Our target is the ribosomal silencing factor RsfS from Planctomycetaceae: MQTTNGDTEISQPEMDHSREEQLRESRKNAIRCARVADEYKCKDVVVLDMSTVTPIVDFFVLGTGITPRQMRAAADESDRVLEQTGNGRIGMEGRDSNVWVLNDYGDIVLHLFSSEAREMYNLEGLWADAKLVDWKTEEAE

Our starting design is a 69-residue minibinder: MSRKERRKRRKQRRNARKLQKLVKELRELGVKPSEKVNEFFEDIDEMAFKLYKIELTFLLRKIKKKRKQ

Structure prediction before any mutation:
């Protein structure tokens, strides 16, 4: 933001390298989260790179669940996996809902939807400028 | 056009304006939803409205919470 002479004292190379490393780690964790959703048989699993379209989240992970119990189970396993990387859950929405679950891990946000909700919610339209991450072929570990 | 159809269209327009206001707030805070988003808010049903509202409200709350810290 600030590019005045006073701001030239900011360690930009260090911030650029630190941010780049942060994004790399967040990307790996988002892929891990997507793999959890896939292992729990969620359909249409998608990872969106949100880092260029919002200042507050780096990645969205989306999945479609068959049952509310399956969605909660996938979300609970994501909690366990991301806790081990230091990205424990800091918020959640819709845990008692039959249509939608959101888990906030800070840099990463997991959305799980029922099939009905996924069809009505055009996330691609809302976040059309976010880039897709190829979580199936990209190395997570 | 029937009385019920006119009421439905008025509600859809009110819902669209609510979402557009949320998007405007988010843009002021640096969030960049698609520029075409306002076009597809005009004809969405009540369930889609609720889902979009949840998403946009979640992001607003998250940004405001971080700013207070």
């Amino acid at each position: 933001m600030q590019t005045t002479n006073g701001d030239t004292e900011i360690s930009q190379p260090e911030m650029d390298h630190s941010r780049e490393e942060q994004l790399r780690e967040s990307r790996k964790n988002a892929i891990r989260c997507a793999r959890v959703a896939d292992e729990y048989k969620c359909k249409d699993v998608v990872v969106l790179d949100m880092s260029t379209v919002t200042p507050i989240v780096d990645f969205f992970v989306l999945g479609t669940g068959i049952t509310p119990r399956q969605m909660r189970a996938a979300a609970d396993e994501s909690d366990r996996v991301l806790e081990q990387t230091g990205n424990g859950r800091i918020g959640m929405e819709g845990r008692d809902s039959n249509v939608w679950v959101l888990n906030d891990y800070g840099d990463i946000v997991l959305h799980l939807f029922s099939s009905e909700a996924r069809e009505m919610y055009n996330l691609e339209g809302l976040w059309a400028d976010a880039k897709l991450v190829d979580w199936k072929t990209e190395e997570a570990e | 056009m029937s009385r019920k159809e006119r009421r439905k269209r008025r509600k859809q327009r009110r819902n669209a304006r609510k979402l557009q206001k949320l998007v405007k707030e988010l843009r002021e805070l640096g969030v960049k939803p698609s520029e075409k988003v306002n076009e597809f808010f005009e004809d969405i049903d009540e369930m889609a409205f609720k889902l979009y509202k949840i998403e946009l409200t979640f992001l607003l709350r998250k940004i405001k919470k971080k700013r207070k810290q």

Every structure and every change in binding here is a computer prediction, not a lab measurement.

## Mutant 1: L51I+Y52R

We begin in the binder's third helix, where L51 rests against target W100, A117 and Y121, and Y52 touches target Y121 and L126 while hydrogen-bonding to the N122 backbone. With L51I+Y52R in place, predicted binding is about the same, so the starting design remains our baseline. Isoleucine lets go of W100, and arginine gives up the tyrosine's contacts but bonds to the backbone of target M120, which may compensate.

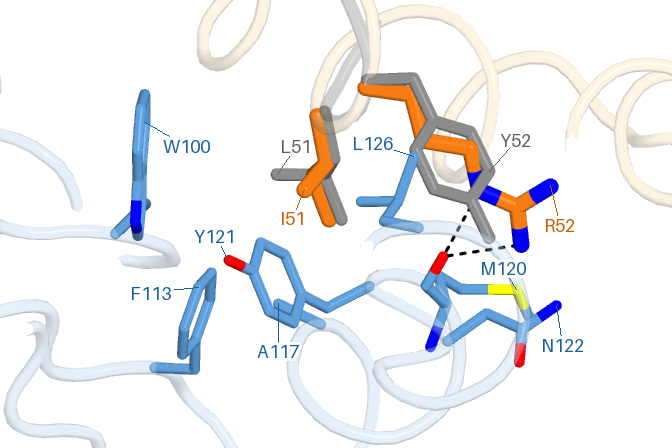
L51I+Y52R near target W100, M120 and Y121, with old side chains gray, new ones orange and target residues blue. In every panel, a dashed line is a polar contact in that particular model; the description keeps to bonds found in a majority of the models.

## Mutant 2: A48Y+I54R

On the same helix, A48 grazes target M120, and I54 leans on target W100. When A48Y+I54R is introduced, the modelled complex is about as tight as before, and we keep the baseline. The tyrosine lies against M120, while the arginine keeps W100, bonds to its backbone and forms a salt bridge with target E93. So extra contacts need not bring a gain.

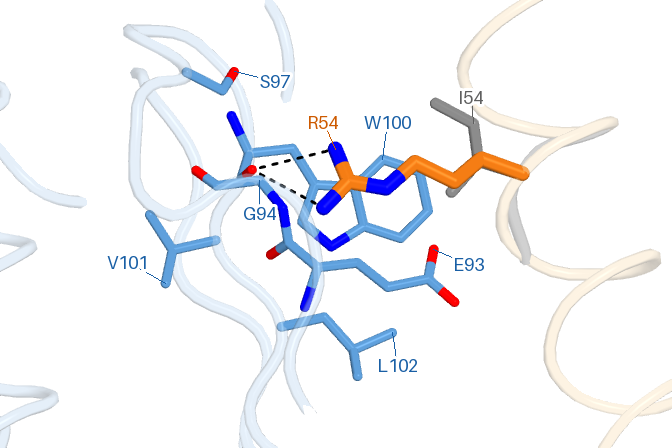
I54R beside target E93 and W100.

## Mutant 3: L29D+K32V+L51A

Binder L29, in the first helix, brushes target P55. K32, in the following loop, touches target V53 and pairs with it backbone to backbone, and L51 meets target W100, A117 and Y121. The prediction is reduced binding, so the baseline stands. Aspartate still brushes P55, valine keeps only the backbone bond, and alanine keeps only Y121. Lost packing or the new charge could contribute, but we can't separate them.

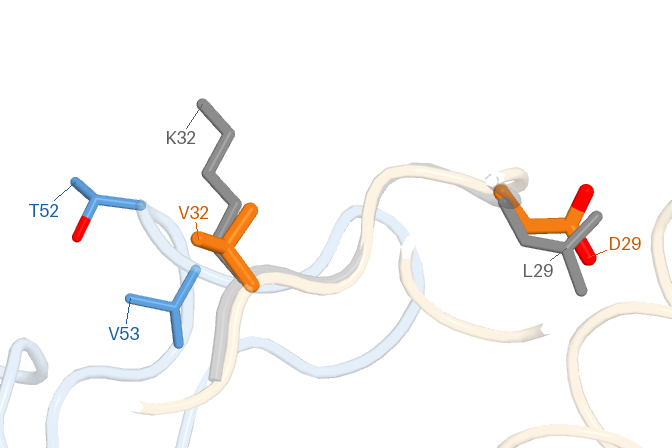
K32V and L29D with target T52 and V53.

## Mutant 4: F41W+K66R

Next comes F41W+K66R. Binder F41, in the second helix, has no lasting target contact, and K66, late in the third, touches target I56. Computed binding holds about level, and neither swap is kept. Tryptophan finds no steady partner either. Arginine adds a hydrogen bond to the backbone of target P55, perhaps too exposed to water to matter much.

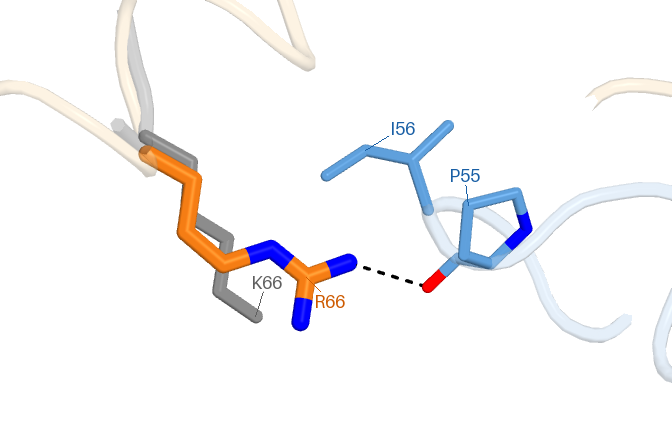
K66R beside target P55 and I56.

## Mutant 5: F40M+I54M

Binder F40 lies across target G125 and L126 from the second helix, while I54 sits on target W100. With methionine at both positions, the binder is predicted to bind better, and this becomes our baseline. M40 reaches target N122 as well, and M54 keeps W100, although binder V37 loses L126. Flexible, greasy side chains may follow this surface more closely, but neither swap can claim the credit alone.

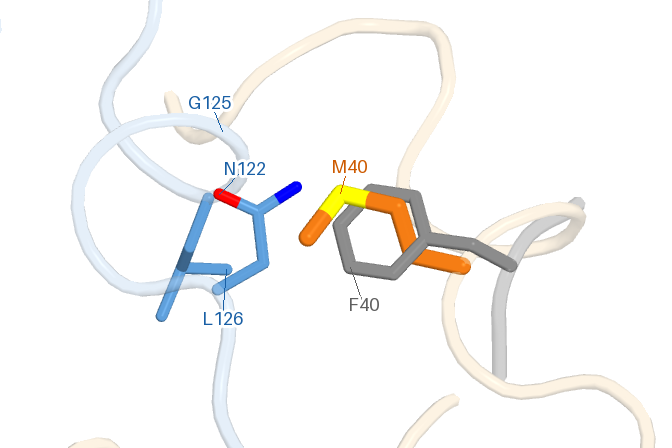
F40M against target N122, G125 and L126.

## Mutant 6: K50Q+K66R

In the binder's third helix, K50 has no regular partner, and K66 meets target I56. When we introduce K50Q+K66R, predicted affinity hardly moves, and the baseline stays. Glutamine remains unengaged and arginine stays on I56, which probably explains the indifference.

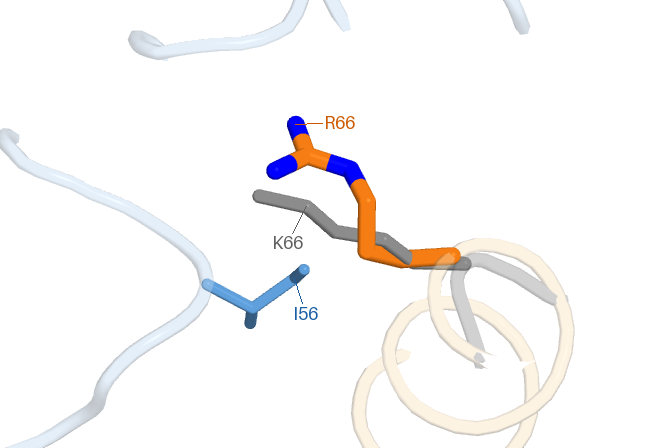
K66R next to target I56.

## Mutant 7: M47E+F49Y+K66R

Along that helix, M47 covers target E116, A117 and M120, F49 makes no steady contact, and K66 again touches target I56. The predicted call is essentially no change, so we carry nothing forward. Glutamate retains only M120, tyrosine stays unengaged, and arginine adds a bond to the backbone of target P55. The methionine's wider reach looks dispensable.

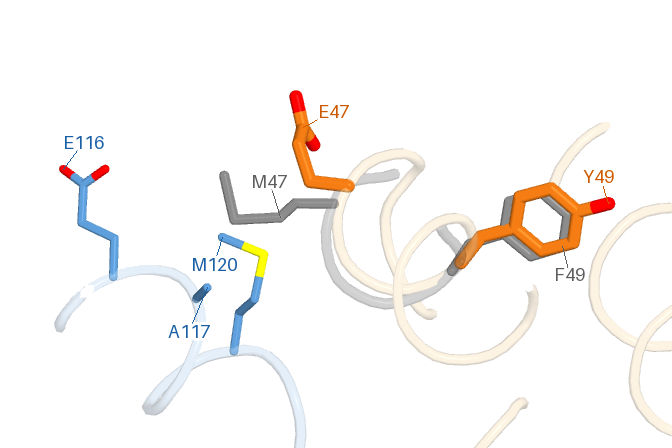
M47E and F49Y with target E116, A117 and M120.

## Mutant 8: V31H+Y52I+K62T

Binder loop residue V31 nestles against target T54 and W127, and Y52 engages target Y121, N122 and L126. Binder K62, in the third helix, lies along target I56 and V57, forms a salt bridge with D104 and bonds to the G106 backbone. Modelled binding worsens sharply, and we keep the baseline.

Histidine bonds to T54 but leaves W127, isoleucine only skims Y121, and threonine retains just I56. The shorter side chains at 52 and 62 lose their polar links, a likely part of the cost.

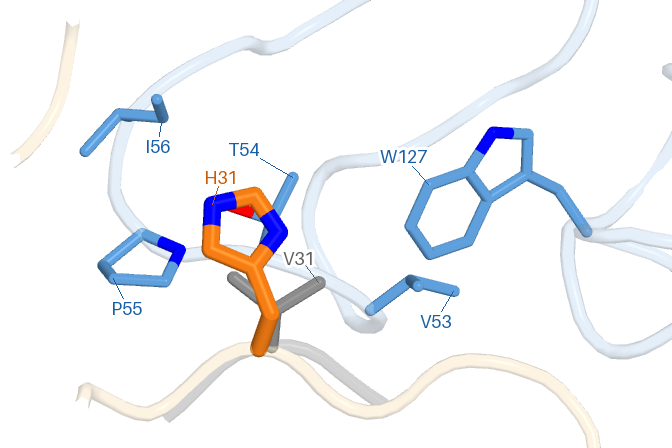
V31H near target T54 and W127.

## Mutant 9: D45T+M47E

Binder D45, in the loop before the third helix, just reaches target M120, and M47 spans target E116, A117 and M120. With both swaps in place, expected binding is much the same, so the baseline is unchanged. Threonine still only grazes M120, and glutamate again keeps M120 alone. This edge of the interface seems tolerant.

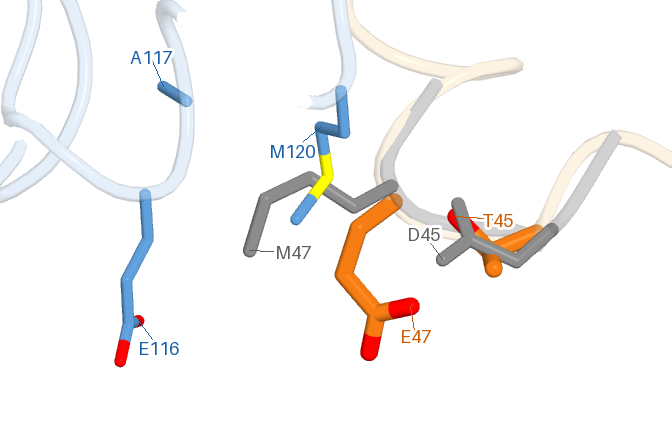
M47E and D45T near target E116, A117 and M120.

## Mutant 10: P33D+Y52D

The binder's loop proline, P33, rests on target W127, while Y52 contacts target Y121, L126 and the N122 backbone. When both become aspartate, the predicted complex is far weaker, and we set it aside. There is no reliable placement from which to read new contacts. Plausibly, short, charged side chains are costly to bury against these hydrophobic residues.

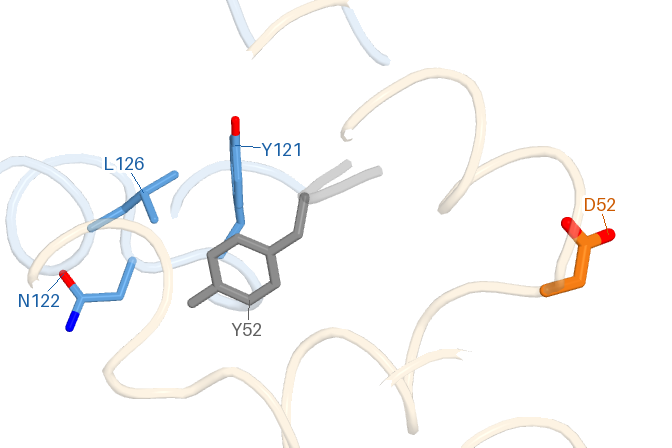
Y52D laid onto the baseline's pose, near target Y121, N122 and L126.

## Mutant 11: G30Y+L59F

Now look at binder G30, in the loop skirting target V53, T54 and P55, and L59, in the third helix against target F60 and W127. The prediction for G30Y+L59F is a large loss of binding, so the baseline stands. The binder's position becomes uncertain. Either ring might crowd the site, or the loop may need glycine's flexibility.

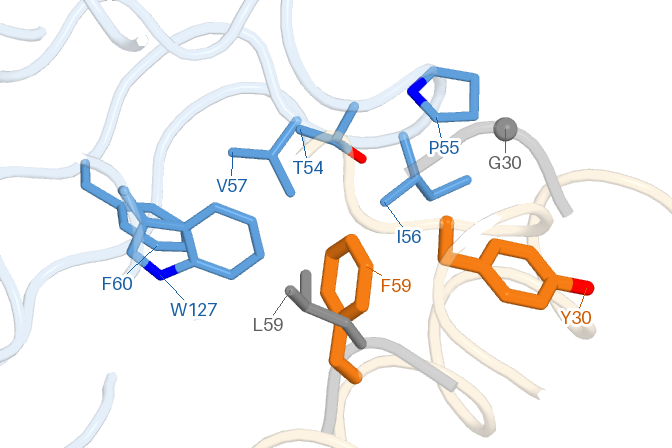
L59F and G30Y overlaid on the baseline's pose, with target T54, P55, F60 and W127.

## Mutant 12: S34D+L59I+K62R

Binder loop residue S34 pairs its backbone with that of target L126. L59 touches target F60 and W127, and K62 engages target I56, V57, D104 and G106. Here computed binding worsens, and the swaps are dropped.

Aspartate keeps the backbone bond and touches target A128, but sits near the like-charged D129. Isoleucine loses F60, and arginine preserves the salt bridge but loses V57. Charge repulsion and poorer packing are both reasonable suspects.

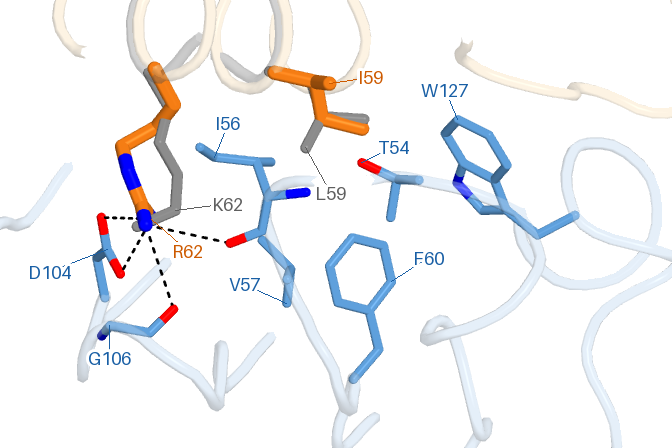
K62R and L59I among target I56, V57, F60, D104 and W127.

## Mutant 13: K32I+M40A+L59K

Binder K32 pairs with target V53, M40 covers target N122, G125 and L126, and L59 meets target F60 and W127. With these three swaps, the binder is expected to bind far worse, and the baseline stays. No trustworthy arrangement emerges. Lysine would bring a charge into a hydrophobic spot and alanine would remove packing, though neither is tested alone.

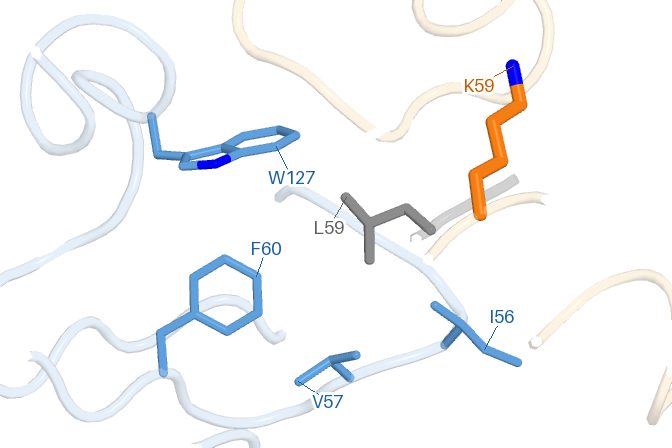
L59K placed on the baseline's pose, near target F60 and W127.

## Mutant 14: V31S+L51Y+Y52M

Binder V31 touches target T54 and W127. L51 sits among target W100, F113, A117 and Y121, and Y52 engages target Y121, N122 and L126. When V31S+L51Y+Y52M goes in, the modelled complex is weaker, so we don't keep it.

Serine retains both partners and bonds to T54, the new tyrosine touches only W100 and Y121, and methionine keeps just Y121. Position 52 again loses its hydrogen bond to the target backbone, which may contribute.

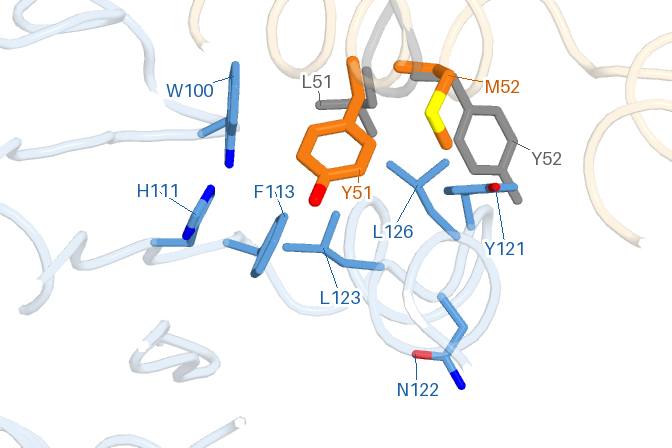
L51Y and Y52M with target W100, Y121, N122 and L126.

## Mutant 15: K32N+L56E

Binder K32 runs alongside target V53, and L56, in the third helix, only brushes target L126. The predicted call is greatly reduced binding, and the baseline remains. The binder has no dependable placement, and the old contacts don't readily explain so large a drop. One possibility is that L56 supports the binder's own fold.

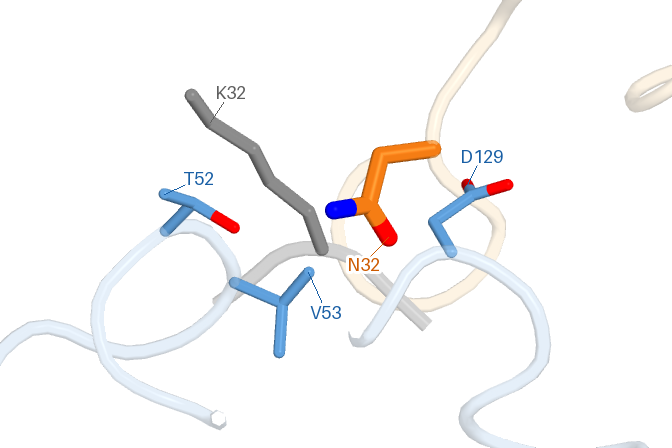
K32N superimposed on the baseline's pose, near target T52, V53 and D129.

## Mutant 16: M47E+L51G+E55L

These swaps line one face of the binder's third helix. M47 covers target E116, A117 and M120, and L51 touches target W100, F113, A117 and Y121. E55 lies against target F60, H111 and L123, hydrogen-bonding to H111 and W127. Predicted binding improves, and all three swaps join the baseline.

E47 and G51 each make a backbone hydrogen bond to Y121, and L55 rests on W100. Binder Y52 shifts its bonding from the backbone of target N122 to that of M120 and Y121. Leucine may avoid the cost of burying a charge, and glycine may let the helix settle differently, but the gain belongs to the combination.

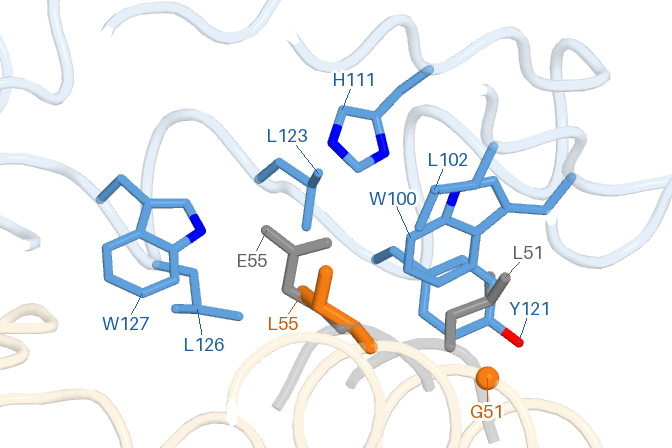
E55L and L51G among target W100, H111, Y121 and W127.

## Mutant 17: K32L+A48L+K62N

In this baseline, K32 pairs with target V53, A48 touches target M120, and K62 holds target I56, V57, D104 and G106. With K32L+A48L+K62N in place, computed binding is far worse, so nothing carries forward. Both leucines preserve the old contacts, and L48 adds target Y121, although binder G51 loses its bond there. Asparagine manages only a hydrogen bond to D104. Losing the lysine's reach and charge is a likely cause.

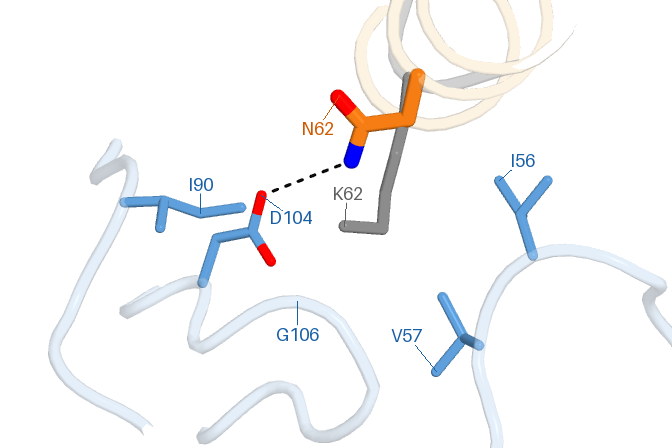
K62N near target I56, V57, D104 and G106.

## Mutant 18: F58M+K62L

Binder F58 spreads over target L102, D104 and V109, one helical turn from K62 and its links to target I56, V57, D104 and G106. When F58M+K62L is introduced, the predicted complex is far weaker, and we keep the baseline. Methionine scarcely reaches L102, and leucine merely touches D104, unable to balance its charge. The missing ring and the missing salt bridge may both matter.

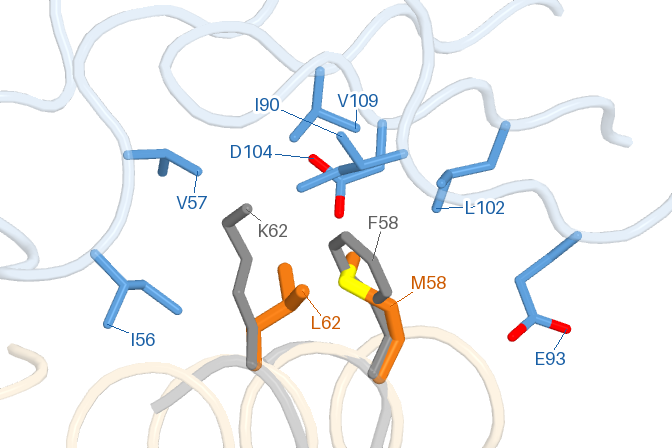
K62L and F58M with target I56, L102, D104 and V109.

## The design and the target

Our best design is mutant 16, which carries F40M+M47E+L51G+I54M+E55L and is predicted to bind far better than the start, with a confidently modelled interface: MSRKERRKRRKQRRNARKLQKLVKELRELGVKPSEKVNEMFEDIDEEAFKGYKMLLTFLLRKIKKKRKQ

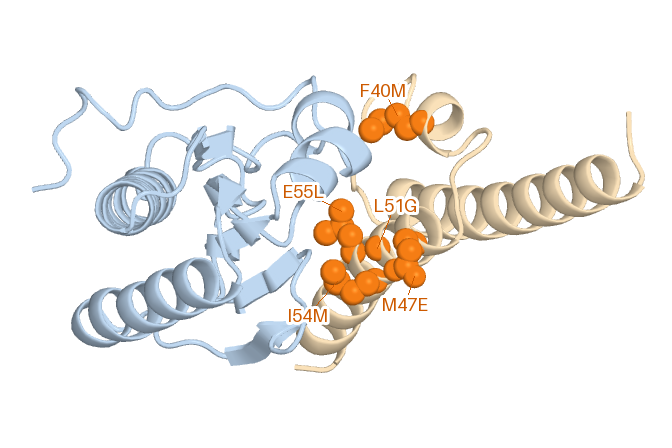
The whole final complex, with the target pale blue, the binder pale orange and side chains that differ from the start as orange spheres.

So what does RsfS want from a binder? The predictions favor a helix with a hydrophobic face: M54 and L55 on target W100, F58 over target L102 and V109, L59 on target W127, and I63 on target I56. Beside these they favor positive charges, with R61 meeting target E93 and K62 meeting target D104. Every mutant replacing K62 or L59 fares worse, though always alongside other swaps.

At binder position 52, they favor a long side chain that can hydrogen-bond to the target backbone, as tyrosine and arginine do. Glycine suits 51 in company with E47 and L55. In the binder's loop, V31 and P33 cover target W127, while the backbones at 32 and 34 pair with target V53 and L126. Binder V37 and M40 add nonpolar cover for L126.

Binder positions 41, 45, 47, 49, 50 and 66 appear tolerant. The predictions discourage combinations that put acids at 33, 34, 52 or 56, place a ring or a charge at 59, or shorten the side chain at 62.